The target is a DUF6455 domain-containing protein from Notoacmeibacter, and the sequence used here may be just one domain of it. The binder is a nanobody.

Target sequence: MGFFNRSEKHGDLVGAMMDRTGALDDERILRLSDSVLRTAWFRCQGCRQADACAEFLETGDADAPTPDYCQNKALMDSLAR

Starting nanobody: QVQLQESGGGLVQPGGSLRLSCSASGSLGYVYKAGWYRQALGKQRELVANIYVNGNLEYIDSVKGRFTISRDNAKNMVYLQMNSLKPEDTAVYFCNANALDFGGPPVRVSYWGQGTQVTVSS

The site spans helical target residues from G11 to R20 and from I29 to W41, along with loop residues L24, D25, D26 and L32. It mixes acidic side chains with hydrophobic ones. Numbering runs sequentially along each chain, without an antibody numbering scheme.

All structures and effects on binding here are computed predictions, not measurements. Each mutant carries a few binder swaps and is compared with the working design, the best one so far.

## Mutant 1: positions 52 and 54

In CDR2, the swaps are Y to R at position 52 and N to L at position 54. The tyrosine rests on target L30, and the asparagine grazes target E27.

Computed binding goes up, and this becomes the working design. In a shifted pose, R52 forms salt bridges with target D25 and D26 and hydrogen-bonds to the L24 backbone, while L54 lies against target D19 and R20. A positive charge plausibly suits this acidic loop, though either swap could contribute.

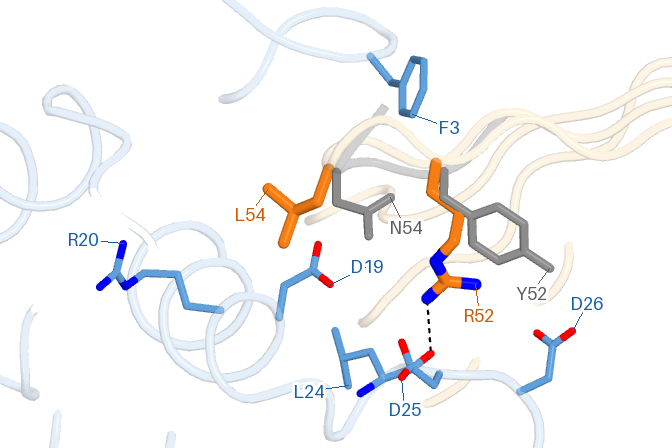
Y to R at 52 and N to L at 54 near target D19, R20 and L24 to D26, with the old binder overlaid on the new pose (old side chains gray, new orange, target blue). Here and below, any dashes link polar atoms that lie close in one sampled model; the discussion ignores those that don't recur across predictions.

## Mutant 2: positions 27, 52 and 102

This mutant has S to T at position 27 (CDR1), R to V at 52 and F to K at 102 (CDR3). S27 brushes target N5, R52 holds the acidic loop, and F102 sits against target G11, V14, L37 and W41.

Predicted binding is much weaker. No reliable pose emerges, so new contacts cannot be read. Losing both a charge pairing and a hydrophobic anchor is a plausible cause.

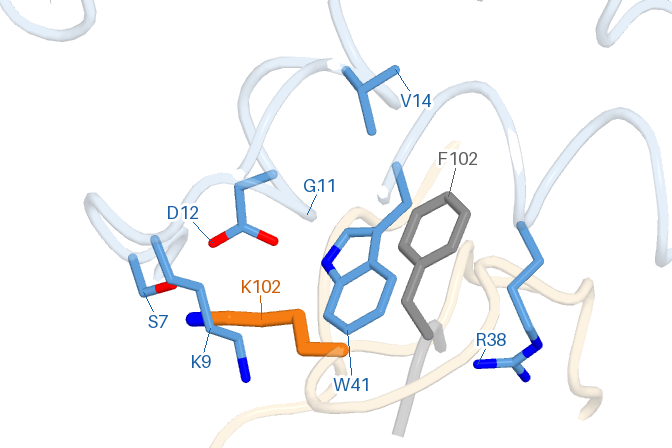
F to K at 102, overlaid on the earlier pose, near target G11, V14 and W41.

## Mutant 3: positions 29, 52 and 54

Here G goes to H at position 29 (CDR1), R to M at 52 and L to I at 54. The glycine skims target D12, R52 pairs with target D25 and D26, and L54 contacts target D19 and R20.

The predicted effect is strongly negative. The pose moves, putting H29 on target R6, I54 on E27 and M52 loosely near L30. Methionine is long but uncharged, which probably costs the hold on the loop.

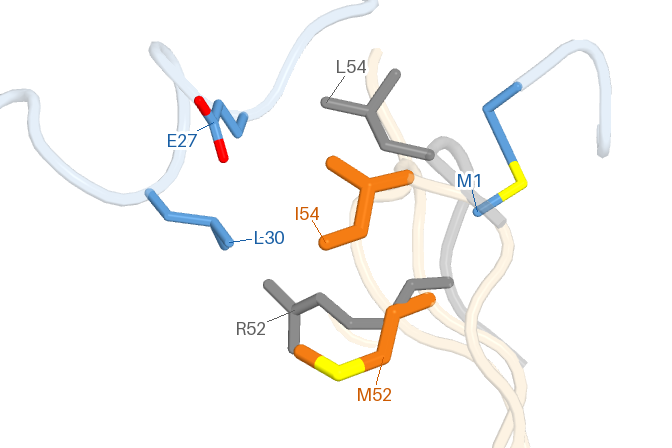
R to M at 52 and L to I at 54 near target E27 and L30, with the old binder overlaid on the new pose.

## Mutant 4: positions 53 and 108

The swaps are V to A at position 53 (CDR2) and R to I at 108 (CDR3). V53 touches target F3. R108 lies on target I29 and L37 and hydrogen-bonds to the backbone of I29 and L32.

Computed binding is about level, so the working design stays. The pose shifts, with A53 on target F4 and I108 against I29, L32 and L37. Hydrophobic contact may make up for the lost hydrogen bonds.

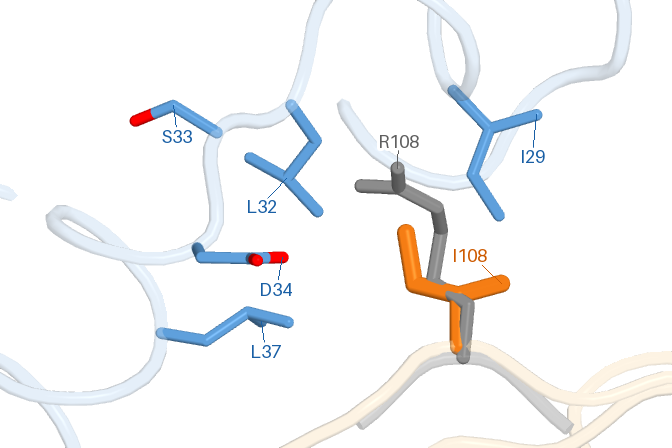
R to I at 108 beside target I29, L32 and L37.

## Mutant 5: positions 27, 32 and 52

Next come S to D at position 27, Y to H at 32 (CDR1) and R to P at 52. S27 grazes target N5, Y32 covers target L24 and I29, and R52 binds the acidic loop.

Computed binding goes down. In a changed pose, D27 gains a salt bridge with target K9, but H32 scarcely reaches L24 and I29, and P52 leaves the loop. The new bridge apparently cannot repay those losses.

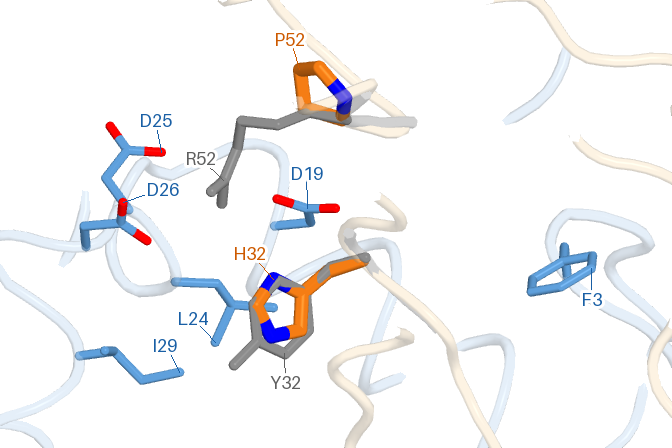
Y to H at 32 and R to P at 52 near target L24, D25, D26 and I29.

## Mutant 6: positions 53, 106 and 108

This one combines V to A at position 53, P to S at 106 (CDR3) and R to K at 108. V53 meets target F3, P106 skims target D34, and R108 engages target I29, L32 and L37.

Predicted binding is stronger, and all three swaps enter the working design. K108 keeps the arginine's contacts, while A53 and S106 touch the target only lightly. Binder P105 gains a backbone hydrogen bond to target R38, so CDR3 may be seated better, but no single swap can be credited.

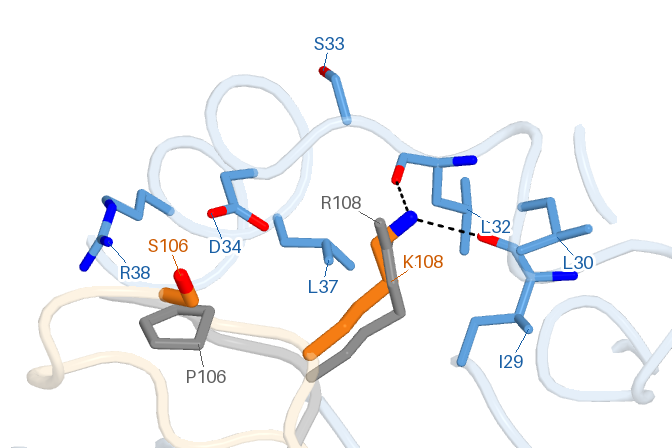
R to K at 108 and P to S at 106 near target I29, L32, D34, L37 and R38.

## Mutant 7: positions 27, 52 and 54

The swaps are S to N at position 27, R to Y at 52 and L to Y at 54. S27 has no stable partner, R52 now bridges target D19 and D25, and L54 rests on D19.

Computed binding drops sharply. Y54 contacts target D19 and R20 and hydrogen-bonds to the A16 backbone, but N27 and Y52 hardly touch the target. The missing salt bridges probably outweigh that gain.

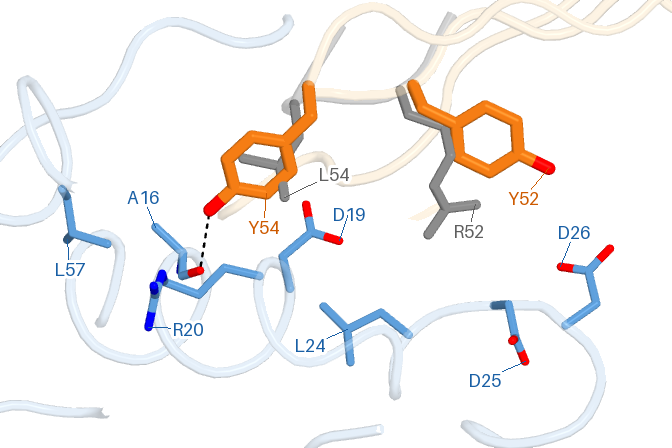
L to Y at 54 and R to Y at 52 near target A16, D19, R20 and D25.

## Mutant 8: positions 52 and 105

R becomes N at position 52, and P becomes Q at 105 (CDR3). The arginine pairs with target D19 and D25, and the proline's backbone bonds to target R38.

Predicted binding is far weaker. Q105 keeps the backbone bond, whereas N52 only brushes target F4, and binder Y32 and L54 lose contacts. This points toward position 52 as the cause.

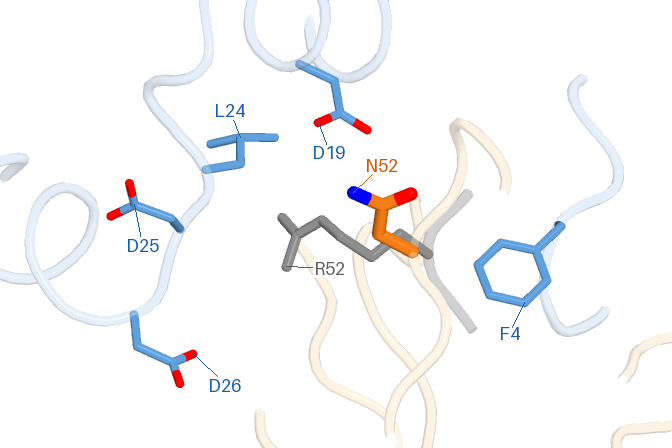
R to N at 52 near target D19, D25 and D26.

## Mutant 9: positions 52, 54 and 108

Here the swaps are R to Y at position 52, L to N at 54 and K to I at 108. R52 and L54 share target D19, R52 also binds D25, and K108 engages target I29, L32 and L37.

The predicted effect is large and negative. Y52 leans on target D25, N54 hydrogen-bonds to it, and I108 lies on I29, L30 and L37. Binder K33 loses its salt bridge with target D26. Neutral contacts seem a poor substitute for charge here.

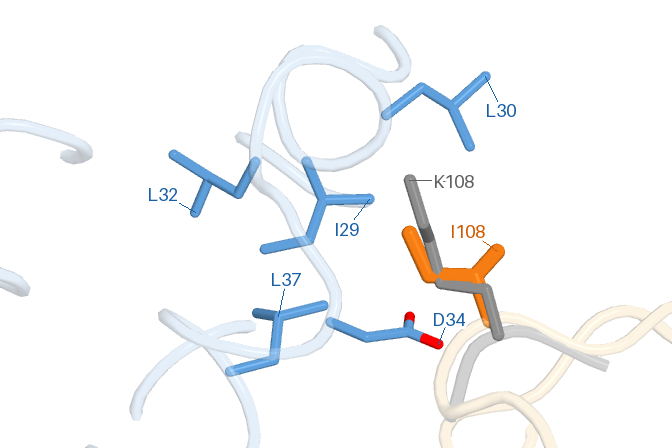
K to I at 108 beside target I29, L30 and L37.

## Mutant 10: positions 32 and 102

This mutant has Y to R at position 32 and F to P at 102. Y32 covers target L24 and I29, while F102 spans target G11, V14, G15, L37 and W41.

Predicted binding is weaker. R32 keeps the tyrosine's partners and adds a salt bridge with target D26 and a hydrogen bond to the L24 backbone. P102 retains only W41 and a backbone bond to R38, so the lost ring is the likelier cause.

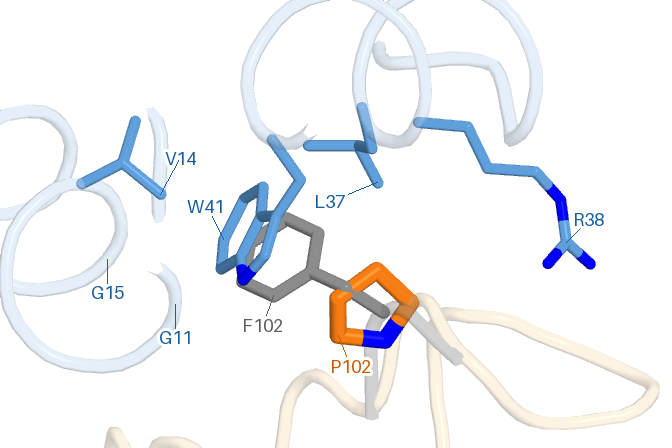
F to P at 102 near target G11, V14, G15, L37 and W41.

## Mutant 11: positions 58 and 108

The swaps are E to Y at position 58 (CDR2) and K to I at 108. E58 has no lasting target contact. K108 lies on target I29 and L37 and bonds to the backbone of I29 and L32.

Computed binding is essentially unchanged, and neither swap is kept. Y58 also stays clear of the target, while I108 preserves the packing without the hydrogen bonds, suggesting that those bonds are dispensable.

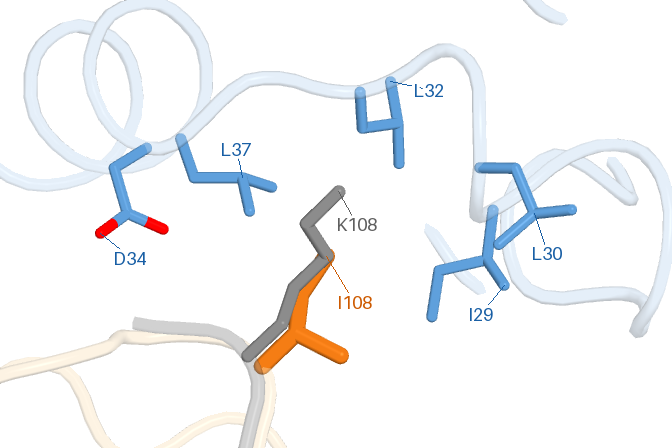
K to I at 108 against target I29 and L37.

## Mutant 12: positions 52 and 108

R goes to N at position 52, and K to T at 108. The arginine bridges target D19 and D25, and the lysine lies along target I29 and L37.

Computed binding goes down steeply. N52 manages a hydrogen bond to target D25, T108 hardly reaches its neighbors, and the bridge from binder K33 to target D26 disappears. Both replacements are shorter and uncharged, and either may contribute.

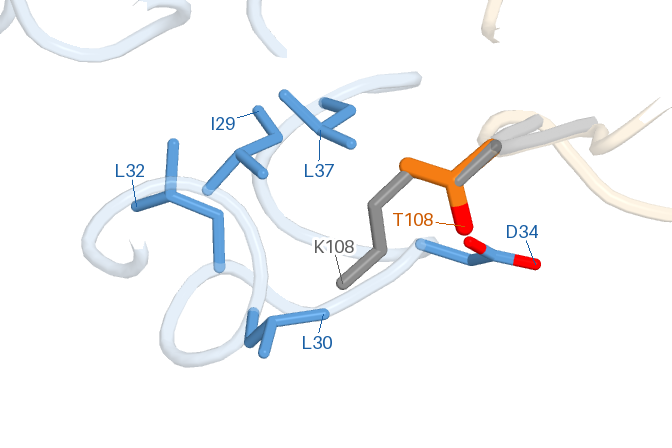
K to T at 108 near target I29, D34 and L37.

## Mutant 13: positions 52, 54 and 102

The swaps are R to Q at position 52, L to S at 54 and F to P at 102. R52 binds target D19 and D25, L54 touches D19, and F102 lies between the target's helices.

The predicted effect is heavily negative. Q52 hydrogen-bonds to target D26, S54 loses contact, and P102 packs only against W41. Weakening the charged and hydrophobic patches together likely explains the drop.

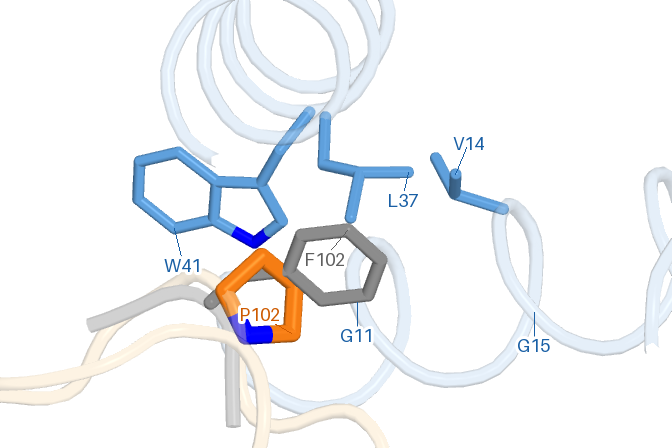
F to P at 102 near target V14, L37 and W41.

## Mutant 14: positions 27 and 100

Here S becomes K at position 27, and L becomes Y at 100 (CDR3). The serine has no steady partner, and the leucine rests on target L24.

Predicted binding is much weaker. K27 grazes target M1, while Y100 bonds to the L24 backbone and extends to I29 and L37. However, binder R52 loses target D19, binder Y32 loses I29, and binder K33 trades D26 for D25. The larger ring may crowd its neighbors out of place.

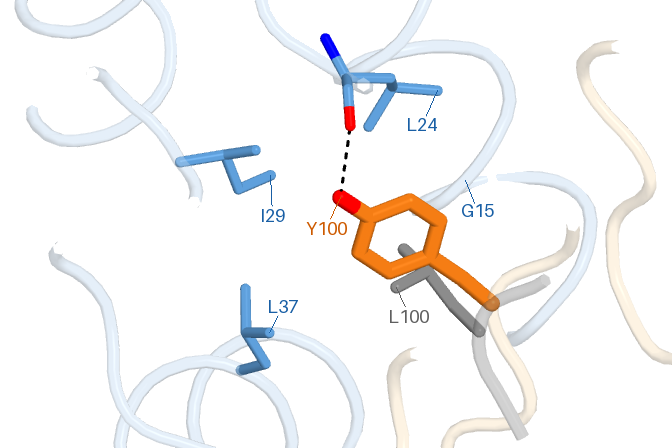
L to Y at 100 among target G15, L24, I29 and L37.

## Mutant 15: positions 103 and 108

Within CDR3, the swaps are G to F at position 103 and K to I at 108. G103 skims target R38 and W41, and K108 engages target I29, L32 and L37.

The predicted effect is neutral, leaving the working design in place. F103 settles on target W41, and I108 again covers I29 and L37. The extra aromatic contact brings no evident benefit.

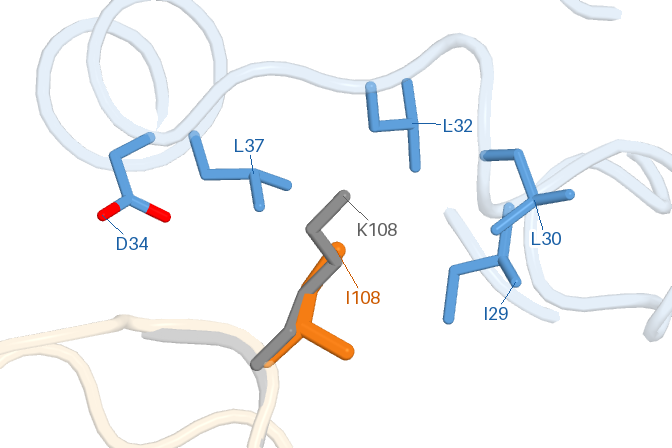
K to I at 108 next to target I29, L32 and L37.

## Mutant 16: positions 32 and 54

This mutant carries Y to D at position 32 and L to N at 54. Y32 sits on target L24 and I29, and L54 on target D19.

Computed binding goes down. D32 still touches L24 but puts a negative charge near target D25, and N54 makes no stable contact. Binder K33 loses its salt bridge, and R52 its hydrogen bond to the L24 backbone. Repulsion probably unsettles this area.

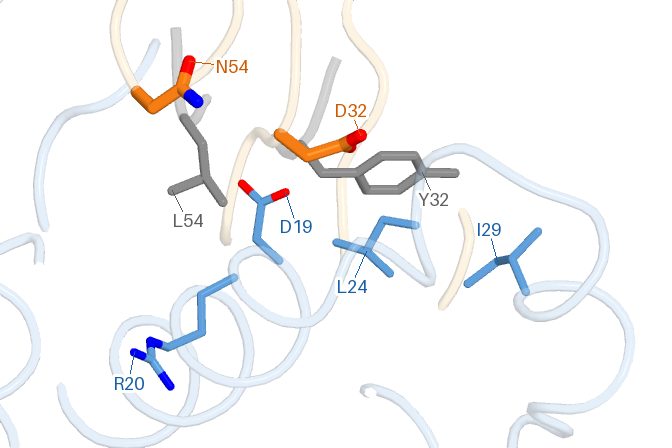
Y to D at 32 and L to N at 54 near target D19, R20, L24 and I29.

## Mutant 17: positions 27 and 33

In CDR1, S goes to L at position 27 and K to P at 33. S27 has no regular partner, while K33 pairs with target D26.

The predicted effect is negative. L27 merely brushes target R6, and P33 makes no steady contact. The lost salt bridge is a likely reason, though proline may also strain the binder's backbone.

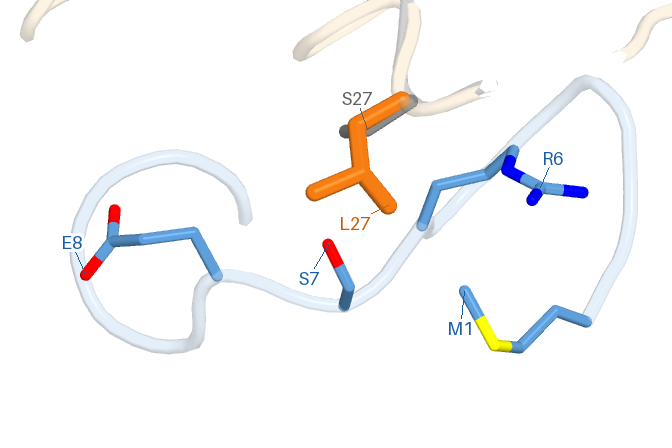
S to L at 27 near target M1, R6, S7 and E8.

## Mutant 18: positions 27, 102 and 104

The swaps are S to L at position 27, F to L at 102 and G to S at 104 (CDR3). S27 lacks a partner, F102 lies between the target's helices, and both F102 and G104 make backbone bonds to target R38.

Predicted binding is weaker. L27 picks up target M1 to F3, and L102 keeps V14, L37 and W41 but misses G11 and G15. Both bonds to R38 vanish, as does binder V107's backbone bond to target D34, suggesting a looser CDR3.

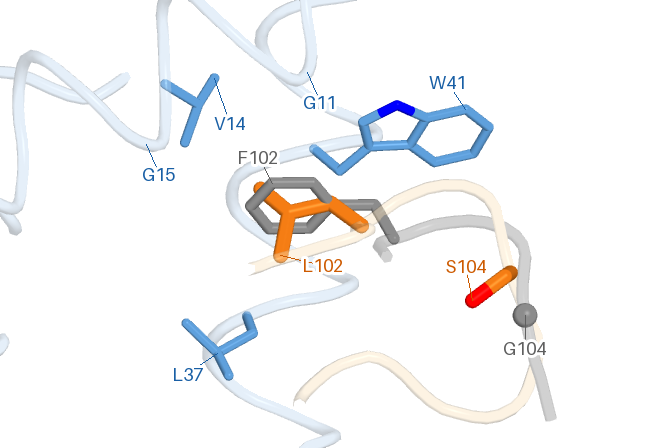
F to L at 102 and G to S at 104 near target G11, V14, G15, L37 and W41.

## Mutant 19: positions 100, 102 and 106

In CDR3, the swaps are L to S at position 100, F to I at 102 and S to D at 106. L100 touches target L24, F102 reaches from target G11 to W41, and S106 grazes target D34 and R38.

Computed binding falls a long way. S100 stays on L24, I102 contacts only V14 and M18, and D106 has no stable partner. Binder Y32, K33 and R52 also lose contacts, so the damage seems to spread beyond CDR3.

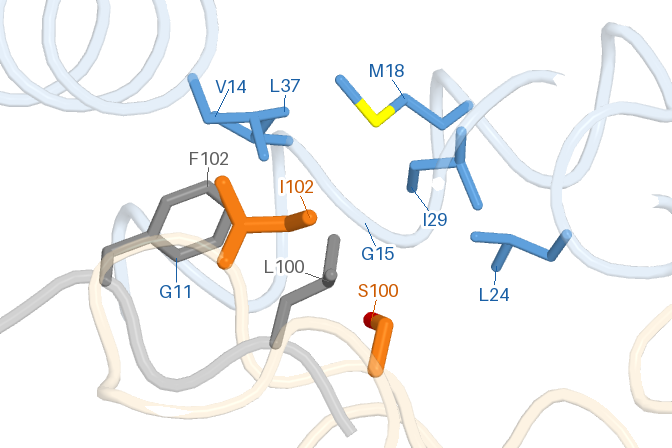
F to I at 102 and L to S at 100 near target V14, M18, L24 and L37.

## The resulting design

The best design overall is mutant 6, which carries R52, A53, L54, S106 and K108 in place of the starting residues. Its predicted binding is far stronger than the starting nanobody's, and its interface is modelled with confidence.

Final sequence: QVQLQESGGGLVQPGGSLRLSCSASGSLGYVYKAGWYRQALGKQRELVANIRALGNLEYIDSVKGRFTISRDNAKNMVYLQMNSLKPEDTAVYFCNANALDFGGPSVKVSYWGQGTQVTVSS

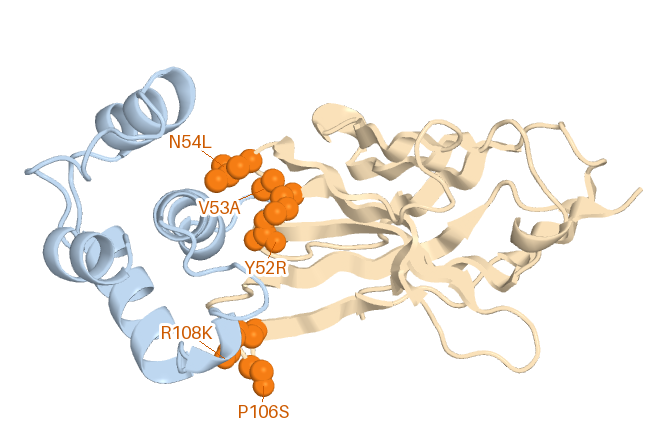
The whole final complex, with the target pale blue, the binder pale orange and the side chains that differ from the start as orange spheres.

## What the target wants

Since swaps always come in groups, these preferences are inferences. The predictions favor positive charge facing the target's acidic patch, with binder R52 at D19 and D25 and binder K33 at D26. They also favor phenylalanine at binder position 102, spread over target G11, V14, G15, L37 and W41. Every mutant that replaces R52 or F102 has weaker predicted binding.

Around these anchors, binder Y30 lies along the target helix from D12 to D19, Y32 covers target L24 and I29, and leucines at 54 and 100 meet target D19 and L24, respectively. The CDR3 backbone hydrogen-bonds to target R38 and D34. Position 108 appears to need enough hydrocarbon to cover target I29 and L37, which lysine, arginine and isoleucine all supply.

The predictions argue against neutral residues at 52, an acid at 32, proline at 33, nonaromatic residues at 102 and a bulky ring at 100. They give no sign that new contacts near the target's N-terminus repay losses at the main interface.